The target, a DUF3757 domain-containing protein from Xanthomonas, presents a chemically mixed site. Nonpolar side chains such as valine, leucine and proline lie among charged groups of both signs, on a surface built largely of strands and loops. A binder must cover the greasy patches while finding partners for any polar atoms it takes away from water.

Target sequence: MHSVRIAKSKSVEGDTYTTSPTSNGNPWIGVNPPEANDVEPRDLNFTSVSIVNDQHLIACDYAGPGLSGLRMSLKLKKTAQPVGASWVQDPNLSNVLTCTDKDRKRCAFKL

Starting design, a helical minibinder of 67 residues: MKEALRRLMEESRRNGGRVGTLPLFSEEELREIAQLIREEYARSKDKDEKQTLFNVFRNIMEVLRQL

The predicted pose of the binder on its target:
Amino acid sequence: MHSVRIAKSKSVEGDTYTTSPTSNGNPWIGVNPPEANDVEPRDLNFTSVSIVNDQHLIACDYAGPGLSGLRMSLKLKKTAQPVGASWVQDPNLSNVLTCTDKDRKRCAFKL
Amino acid sequence: MKEALRRLMEESRRNGGRVGTLPLFSEEELREIAQLIREEYARSKDKDEKQTLFNVFRNIMEVLRQL
Repeated sequence: MHSVRIAKSKSVEGDTYTTSPTSNGNPWIGVNPPEANDVEPRDLNFTSVSIVNDQHLIACDYAGPGLSGLRMSLKLKKTAQPVGASWVQDPNLSNVLTCTDKDRKRCAFKL
Repeated sequence: MKEALRRLMEESRRNGGRVGTLPLFSEEELREIAQLIREEYARSKDKDEKQTLFNVFRNIMEVLRQL
């Protein structure tokens, strides 16, 4: 979350965090319940990435103190390719690949 | 819809925060469940319950984004 500007929008349906569009034209978007505490993206730390092939998306998870956290998802136009040996198939969800590492460079992917 | 939410919360806990059965619901059902999550999140004082509600809510919003 450190290198990307994030716009926040509050609504009764959710608090939305949006980046500028990526190279595929789609932004990263995360939505928290509006009753949740506000999140300062720069205070969060990367925890994991998931490629969800059956939903054509990739999700990055970030955690902070308490219940603070954010999942940023990007809608894909084609399957993302995992890079590196830290990616594993989710044991319960056959169309999900997951990478958990606090060093996000070990969870690289190609769009 | 409370029973549907309970089942989704159980699935989320079992699968590390992911829920694979959401595409079986209609858009209207998903929005109703999301509203119920907001109500339960606001009422709950149990941090584990709130985290599970959080996770299900995020999964719902991801599915709705694709509709």

All structures and binding outcomes here are predicted by computer, and none has been measured. Each trial mutates the binder and compares the result with the baseline, the best design up to that point.

## Trial 1: Positions 18, 38 and 62

Changing Arg18 to Ala, Arg38 to Phe and Glu62 to Met gives a design that ranks lower. In the baseline, Arg18 sits in a loop beside the target's Leu93 and like-charged Arg71, while Arg38 in helix 2 rests against target Pro34. Glu62 in helix 3 forms a salt bridge with target Arg71 and a hydrogen bond with target Ser73.

The variant cannot be placed reliably on the target, so its contacts are unknown. Methionine can reproduce neither the charge nor the hydrogen bonding of glutamate, a plausible cost, but the other mutations may also contribute.

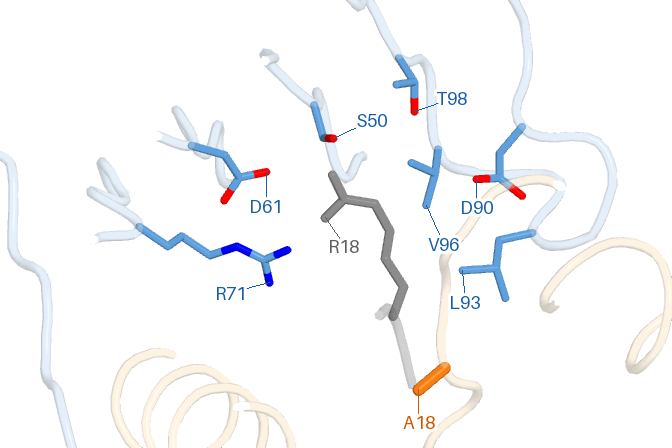
Arg18 to Ala, laid onto the baseline pose near target Ser50, Arg71 and Leu93, with the old side chain gray, the new one orange and target residues blue. Dashes in these pictures mark polar contacts in a single prediction; the text follows the consensus of the predictions, so the two can differ.

## Trial 2: Positions 15 and 54

With Asn15 to Val in helix 1 and Phe54 to Tyr in helix 3, the ranking is about the same. Val15 trades a hydrogen bond to target Asn92 for nonpolar contact with target Leu93. Tyr54 stays against the target's Asn32 and Pro33, loses touch with its Ala36, and hydrogen bonds to its Asn32 and Gly69 backbone.

Elsewhere, target Arg71 gains a bond to the binder's Gly17 backbone but loses its salt bridge with Glu62. Gains and losses may cancel, and the baseline is unchanged.

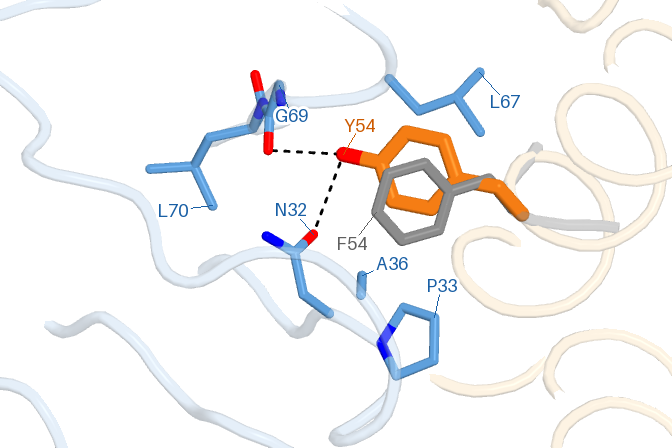
Phe54 to Tyr beside target Asn32, Pro33, Ala36 and Gly69.

## Trial 3: Position 57

Phe57 to Ile, in helix 3, is predicted to bind more weakly. The phenyl ring lies across target Val31, Asn32 and Pro33, whereas the variant has no dependable pose. Isoleucine is also hydrophobic, so the likely problem is shape: a short, branched side chain cannot cover this stretch as a flat ring does.

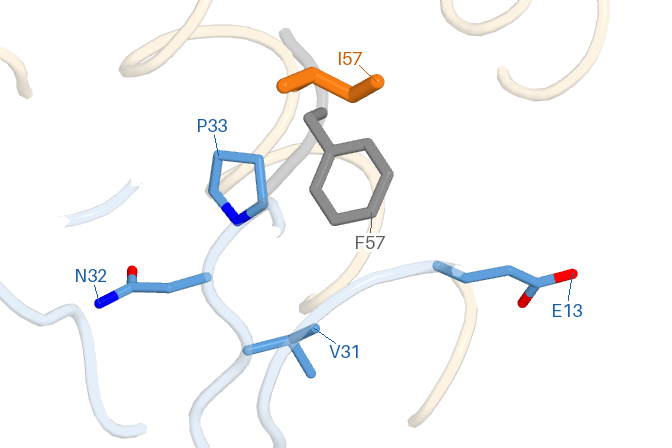
Phe57 to Ile near target Val31, Asn32 and Pro33.

## Trial 4: Positions 38 and 62

Arg38 to Gln together with Glu62 to Arg ranks lower, and the binder's placement becomes uncertain. Position 62 now carries a positive charge where a carboxylate paired with target Arg71, so repulsion is a reasonable suspicion. Shortening the side chain that met target Pro34 could matter as well.

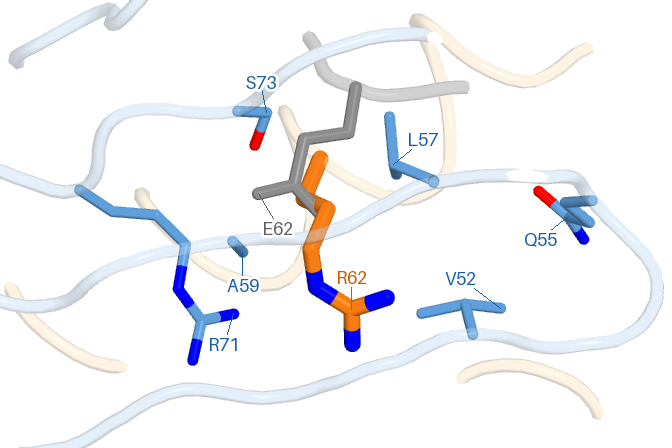
Glu62 to Arg near target Leu57, Arg71 and Ser73.

## Trial 5: Position 51

Gln51 to Arg, in helix 3, leaves the ranking essentially unchanged. Both side chains only graze target Leu67, so the added charge has no evident partner. Binder Tyr41 gains contact with that leucine while a few other contacts lapse. The mutation is not kept.

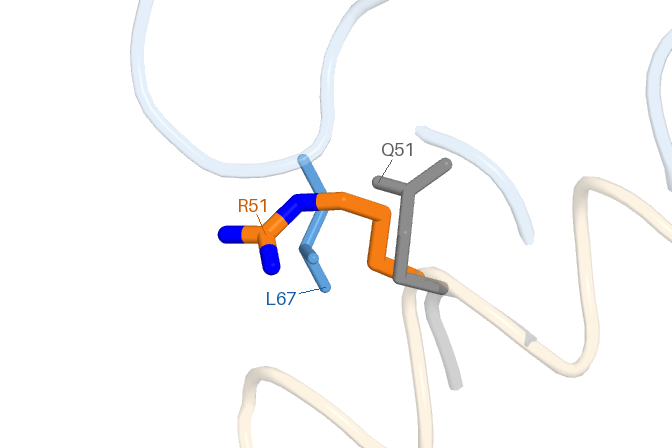
Gln51 to Arg beside target Leu67.

## Trial 6: Positions 57 and 62

The combination of Phe57 to Asn and Glu62 to Ala is predicted to bind more weakly, and no trustworthy complex emerges. Small, polar asparagine replaces the ring over target Val31 and Pro33, and alanine offers nothing polar to target Arg71 or Ser73. The result agrees with trial 3, although it cannot separate the two losses.

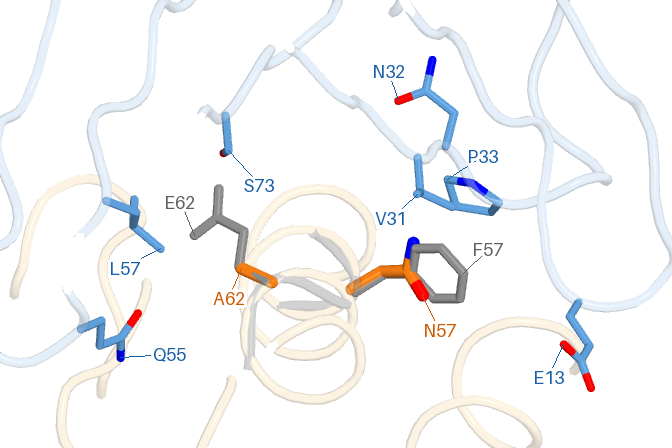
Phe57 to Asn and Glu62 to Ala, laid onto the baseline pose near target Val31, Asn32, Pro33 and Ser73.

## Trial 7: Positions 18, 38 and 62

A variant carrying Arg18 to Met, Arg38 to Tyr and Glu62 to Val ranks lower. Its pose is too uncertain for contacts to be read. Methionine removes a like charge near target Arg71, but valine removes an opposite one, and tyrosine puts a rigid ring at a position that faced target Pro34. Any relief from repulsion appears to be outweighed.

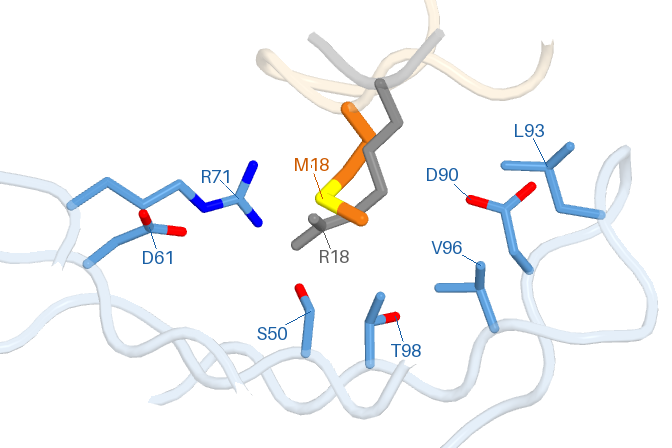
Arg18 to Met near target Ser50, Arg71 and Leu93.

## Trial 8: Positions 18, 54 and 62

Mutating Arg18 to Tyr, Phe54 to Tyr and Glu62 to Asn lowers the ranking and leaves the binding position unresolved. Tyr54 was tolerated in trial 2, which points toward the other two mutations. Asparagine can hydrogen bond, but it lacks the reach and charge that glutamate offers target Arg71. Every variant lacking Glu62 has ranked lower, though each carries other mutations too.

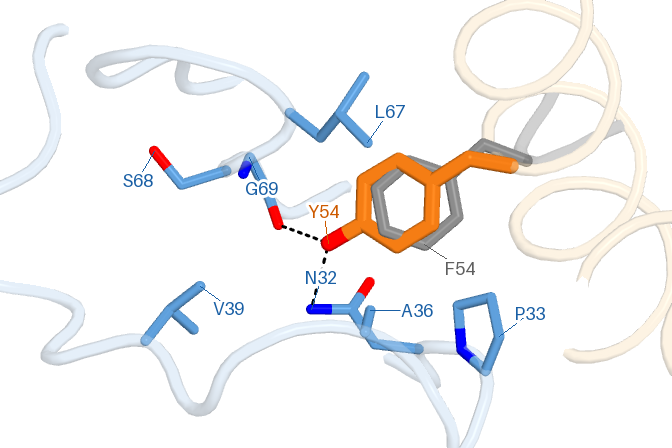
Phe54 to Tyr near target Asn32, Pro33, Ala36 and Gly69.

## Trial 9: Position 54

Phe54 to Lys is predicted to bind more tightly. Like the ring, the lysine's hydrocarbon chain lies against target Asn32 and Pro33, although contact with target Ala36 is lost. Its amino group adds hydrogen bonds to the backbone of target Leu67 and Gly69.

This position seems to suit a nonpolar stem with a polar tip. Tyrosine also reached Gly69 in trial 2, with no net gain, but flexible lysine engages the loop at two residues. Lys54 enters the baseline.

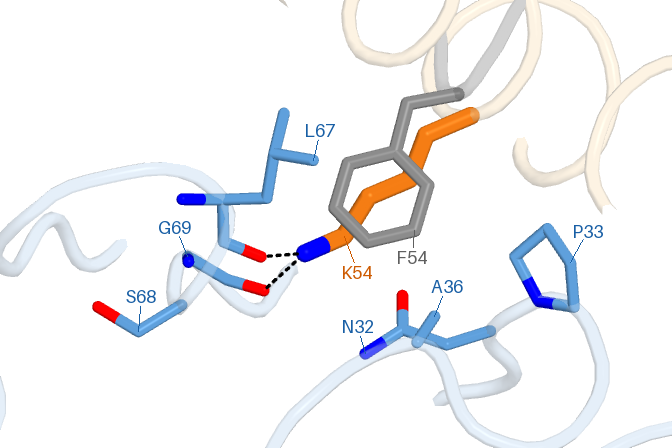
Phe54 to Lys among target Asn32, Pro33, Leu67 and Gly69.

## Trial 10: Positions 51 and 58

Pairing Gln51 to Arg with Arg58 to Ile, both in helix 3, produces a design that ranks higher. Arg51 only brushes target Gly66 and Leu67. Arg58 had hydrogen bonded to the target's Asn32 and Gly69 backbone and lain against its Leu70 and Arg71; isoleucine keeps just the Arg71 contact. New hydrogen bonds join binder Arg18 to target Ser50 and binder Tyr41 to target Glu35, while others lapse near the end of helix 3.

Since Arg51 alone made no difference on the earlier baseline, Ile58 is the likelier cause. Removing a positive charge beside both target Arg71 and the binder's Lys54 may be worth more than the lost bonds. Both mutations are carried forward.

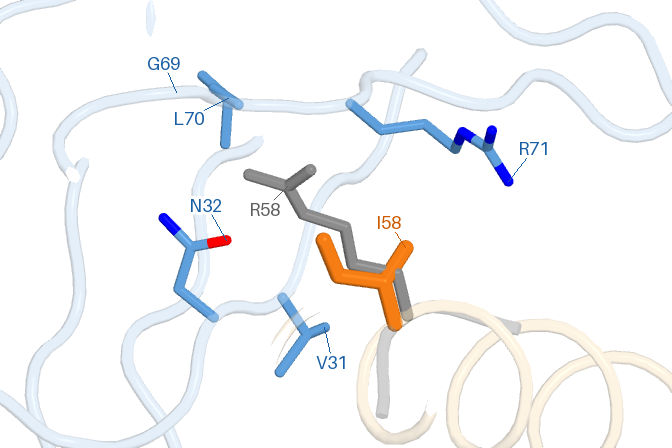
Arg58 to Ile near target Asn32, Gly69, Leu70 and Arg71.

## Trial 11: Position 58

Trimming Ile58 to Val makes no clear difference to the ranking. Valine still meets target Arg71, though binder Arg65 loses a hydrogen bond to the target's Ser73 backbone. Either branched, uncharged side chain appears adequate here, and the baseline retains isoleucine.

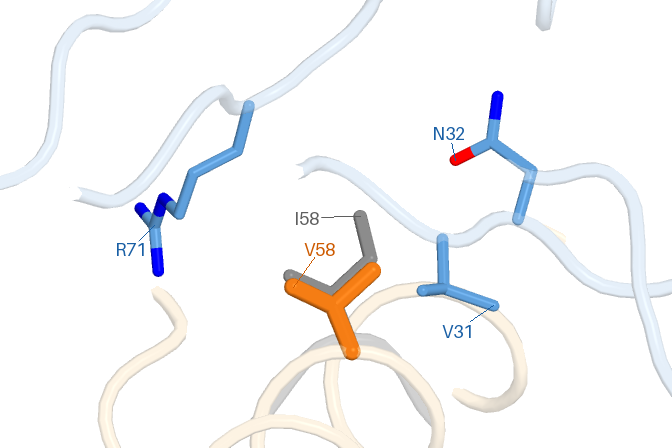
Ile58 to Val near target Val31, Asn32 and Arg71.

## Trial 12: Positions 61, 63 and 66

Three mutations in helix 3, Met61 to Lys, Val63 to Tyr and Gln66 to Asn, together rank higher. Lys61 preserves methionine's contact with target Val31 and adds a salt bridge and a backbone hydrogen bond to target Glu13. Tyr63, like valine, only skims target Gln55. Asn66 settles against target Leu57 and Lys75, which glutamine hardly reached, and its backbone hydrogen bonds to that lysine. Binder Arg38 meanwhile shifts from the target's Glu13 to its Val12 and Glu35.

Lys61 repeats the chemistry of Lys54, with a stem that covers nonpolar surface and a tip that finds a partner. Its share of the gain is not isolated, however, and all three mutations join the baseline.

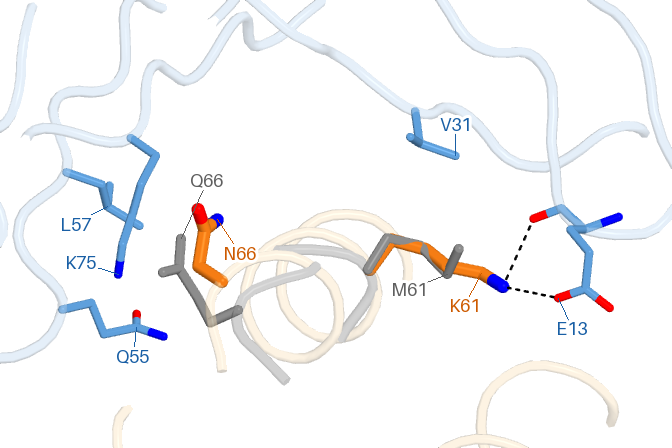
Gln66 to Asn and Met61 to Lys, with target Glu13, Val31, Gln55, Leu57 and Lys75.

## Trial 13: Positions 41 and 55

Tyr41 to Phe in helix 2, combined with Asn55 to Leu in helix 3, ranks far lower. Phe41 keeps the tyrosine's contacts with target Glu35 and Ala36 and adds target Leu67. Leu55 makes glancing contact with target Arg71, where asparagine had no persistent partner.

These contacts do not explain so large a drop. The missing hydroxyl, or a greasy side chain in a polar setting, could be responsible. Neither mutation is kept.

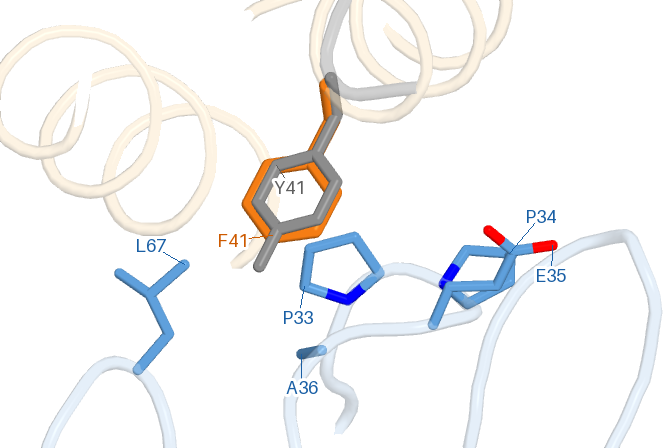
Tyr41 to Phe near target Glu35, Ala36 and Leu67.

## Trial 14: Positions 3 and 41

When Glu3 to Arg accompanies Tyr41 to Phe, the design is predicted to bind more weakly. Position 3, in helix 1, stays clear of the target with either side chain. Phe41 touches target Pro33, Ala36 and Leu67 but leaves Glu35, and binder Arg38 swings back to target Glu13.

The mutation shared with trial 13 suggests that the hydroxyl matters, perhaps because it suits the acidic Glu35 nearby. Phe41 is never tested alone, so this remains an inference.

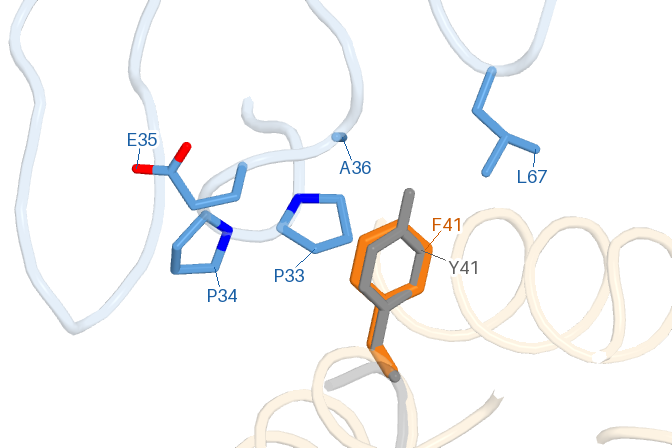
Tyr41 to Phe beside target Pro33, Glu35, Ala36 and Leu67.

## Trial 15: Positions 19, 23 and 25

Val19 to Ile, Pro23 to Lys and Phe25 to Tyr, all in the loop after helix 1, jointly raise the ranking. Ile19 just reaches target Leu93, while positions 23 and 25 remain off the interface. Farther away, the backbone of binder Tyr63 gains a hydrogen bond to target Gln55.

Direct contacts explain little here. The mutations may alter the loop's shape or make its surface more compatible with water. All three are adopted.

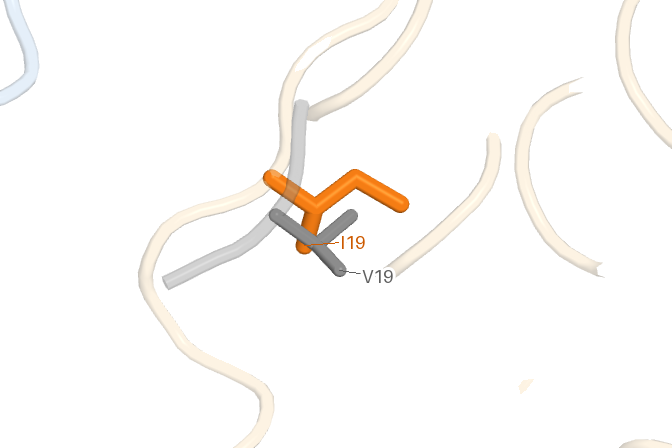
Val19 to Ile, with no target residue close enough to be drawn.

## Trial 16: Position 34

Ala34 to Leu, in helix 2, ranks lower. Neither residue makes lasting contact with the target, yet binder Tyr63 loses its bond to target Gln55 and binder Phe57 picks up target Pro34. The larger side chain may nudge the helices, an indirect effect that the contacts cannot confirm. Alanine stays.

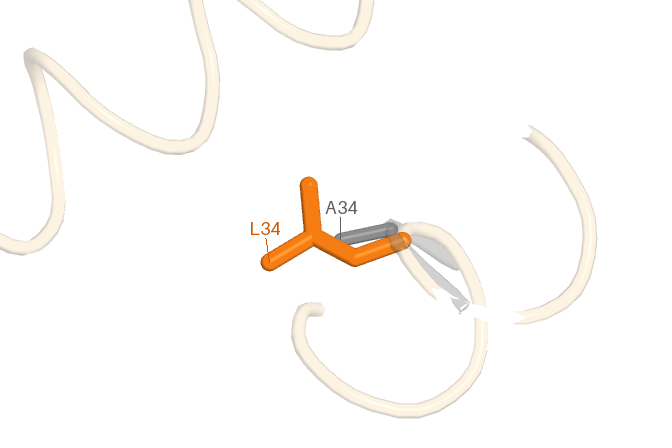
Ala34 to Leu, with no target residue near enough to be shown.

## The resulting design

The best design is the baseline set in trial 15. It ranks far higher than the start and has a confidently predicted interface. It carries Ile19, Lys23, Tyr25, Arg51, Lys54, Ile58, Lys61, Tyr63 and Asn66.

Final sequence: MKEALRRLMEESRRNGGRIGTLKLYSEEELREIAQLIREEYARSKDKDEKRTLKNVFINIKEYLRNL

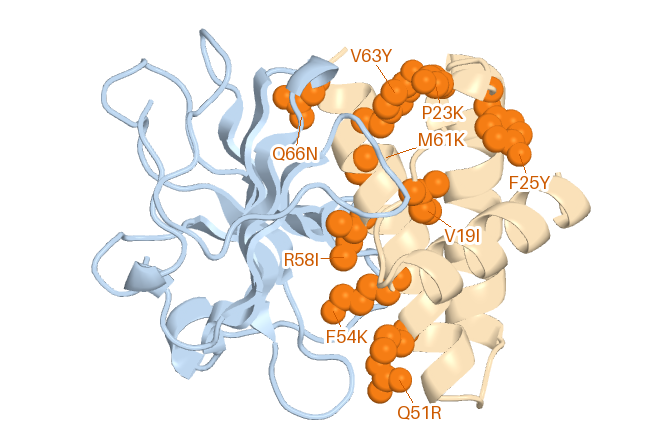
The whole final complex, with the target pale blue, the binder pale orange and side chains that differ from the start as orange spheres.

## What the target wants

The predictions favor an interface carried by helix 3. Binder position 57 prefers a flat aromatic ring against target Asn32 and Pro33. On either side, positions 54 and 61 suit lysines that cover nonpolar surface and then reach polar partners, the target's Leu67 and Gly69 backbone for one and its Glu13 for the other. The evidence is most direct for Lys54.

Facing target Arg71, the favored arrangement is an uncharged, branched residue at 58 and glutamate at 62, which also bonds to target Ser73. Binder Tyr63, Arg65 and Asn66 extend the interface to target Gln55, Ile29 and Lys75, respectively. From helix 2, Arg38 and Tyr41 meet the target loop around Glu35.

The predictions argue against replacing the ring at 57 with a smaller side chain or adding bulk at 34. Less certainly, because these changes never came alone, they discourage removing the acid at 62 or the hydroxyl at 41, replacing the arginines at 18 and 38, and putting leucine at 55. Across this site, they tend to favor side chains that pair nonpolar contact with a well-placed polar group.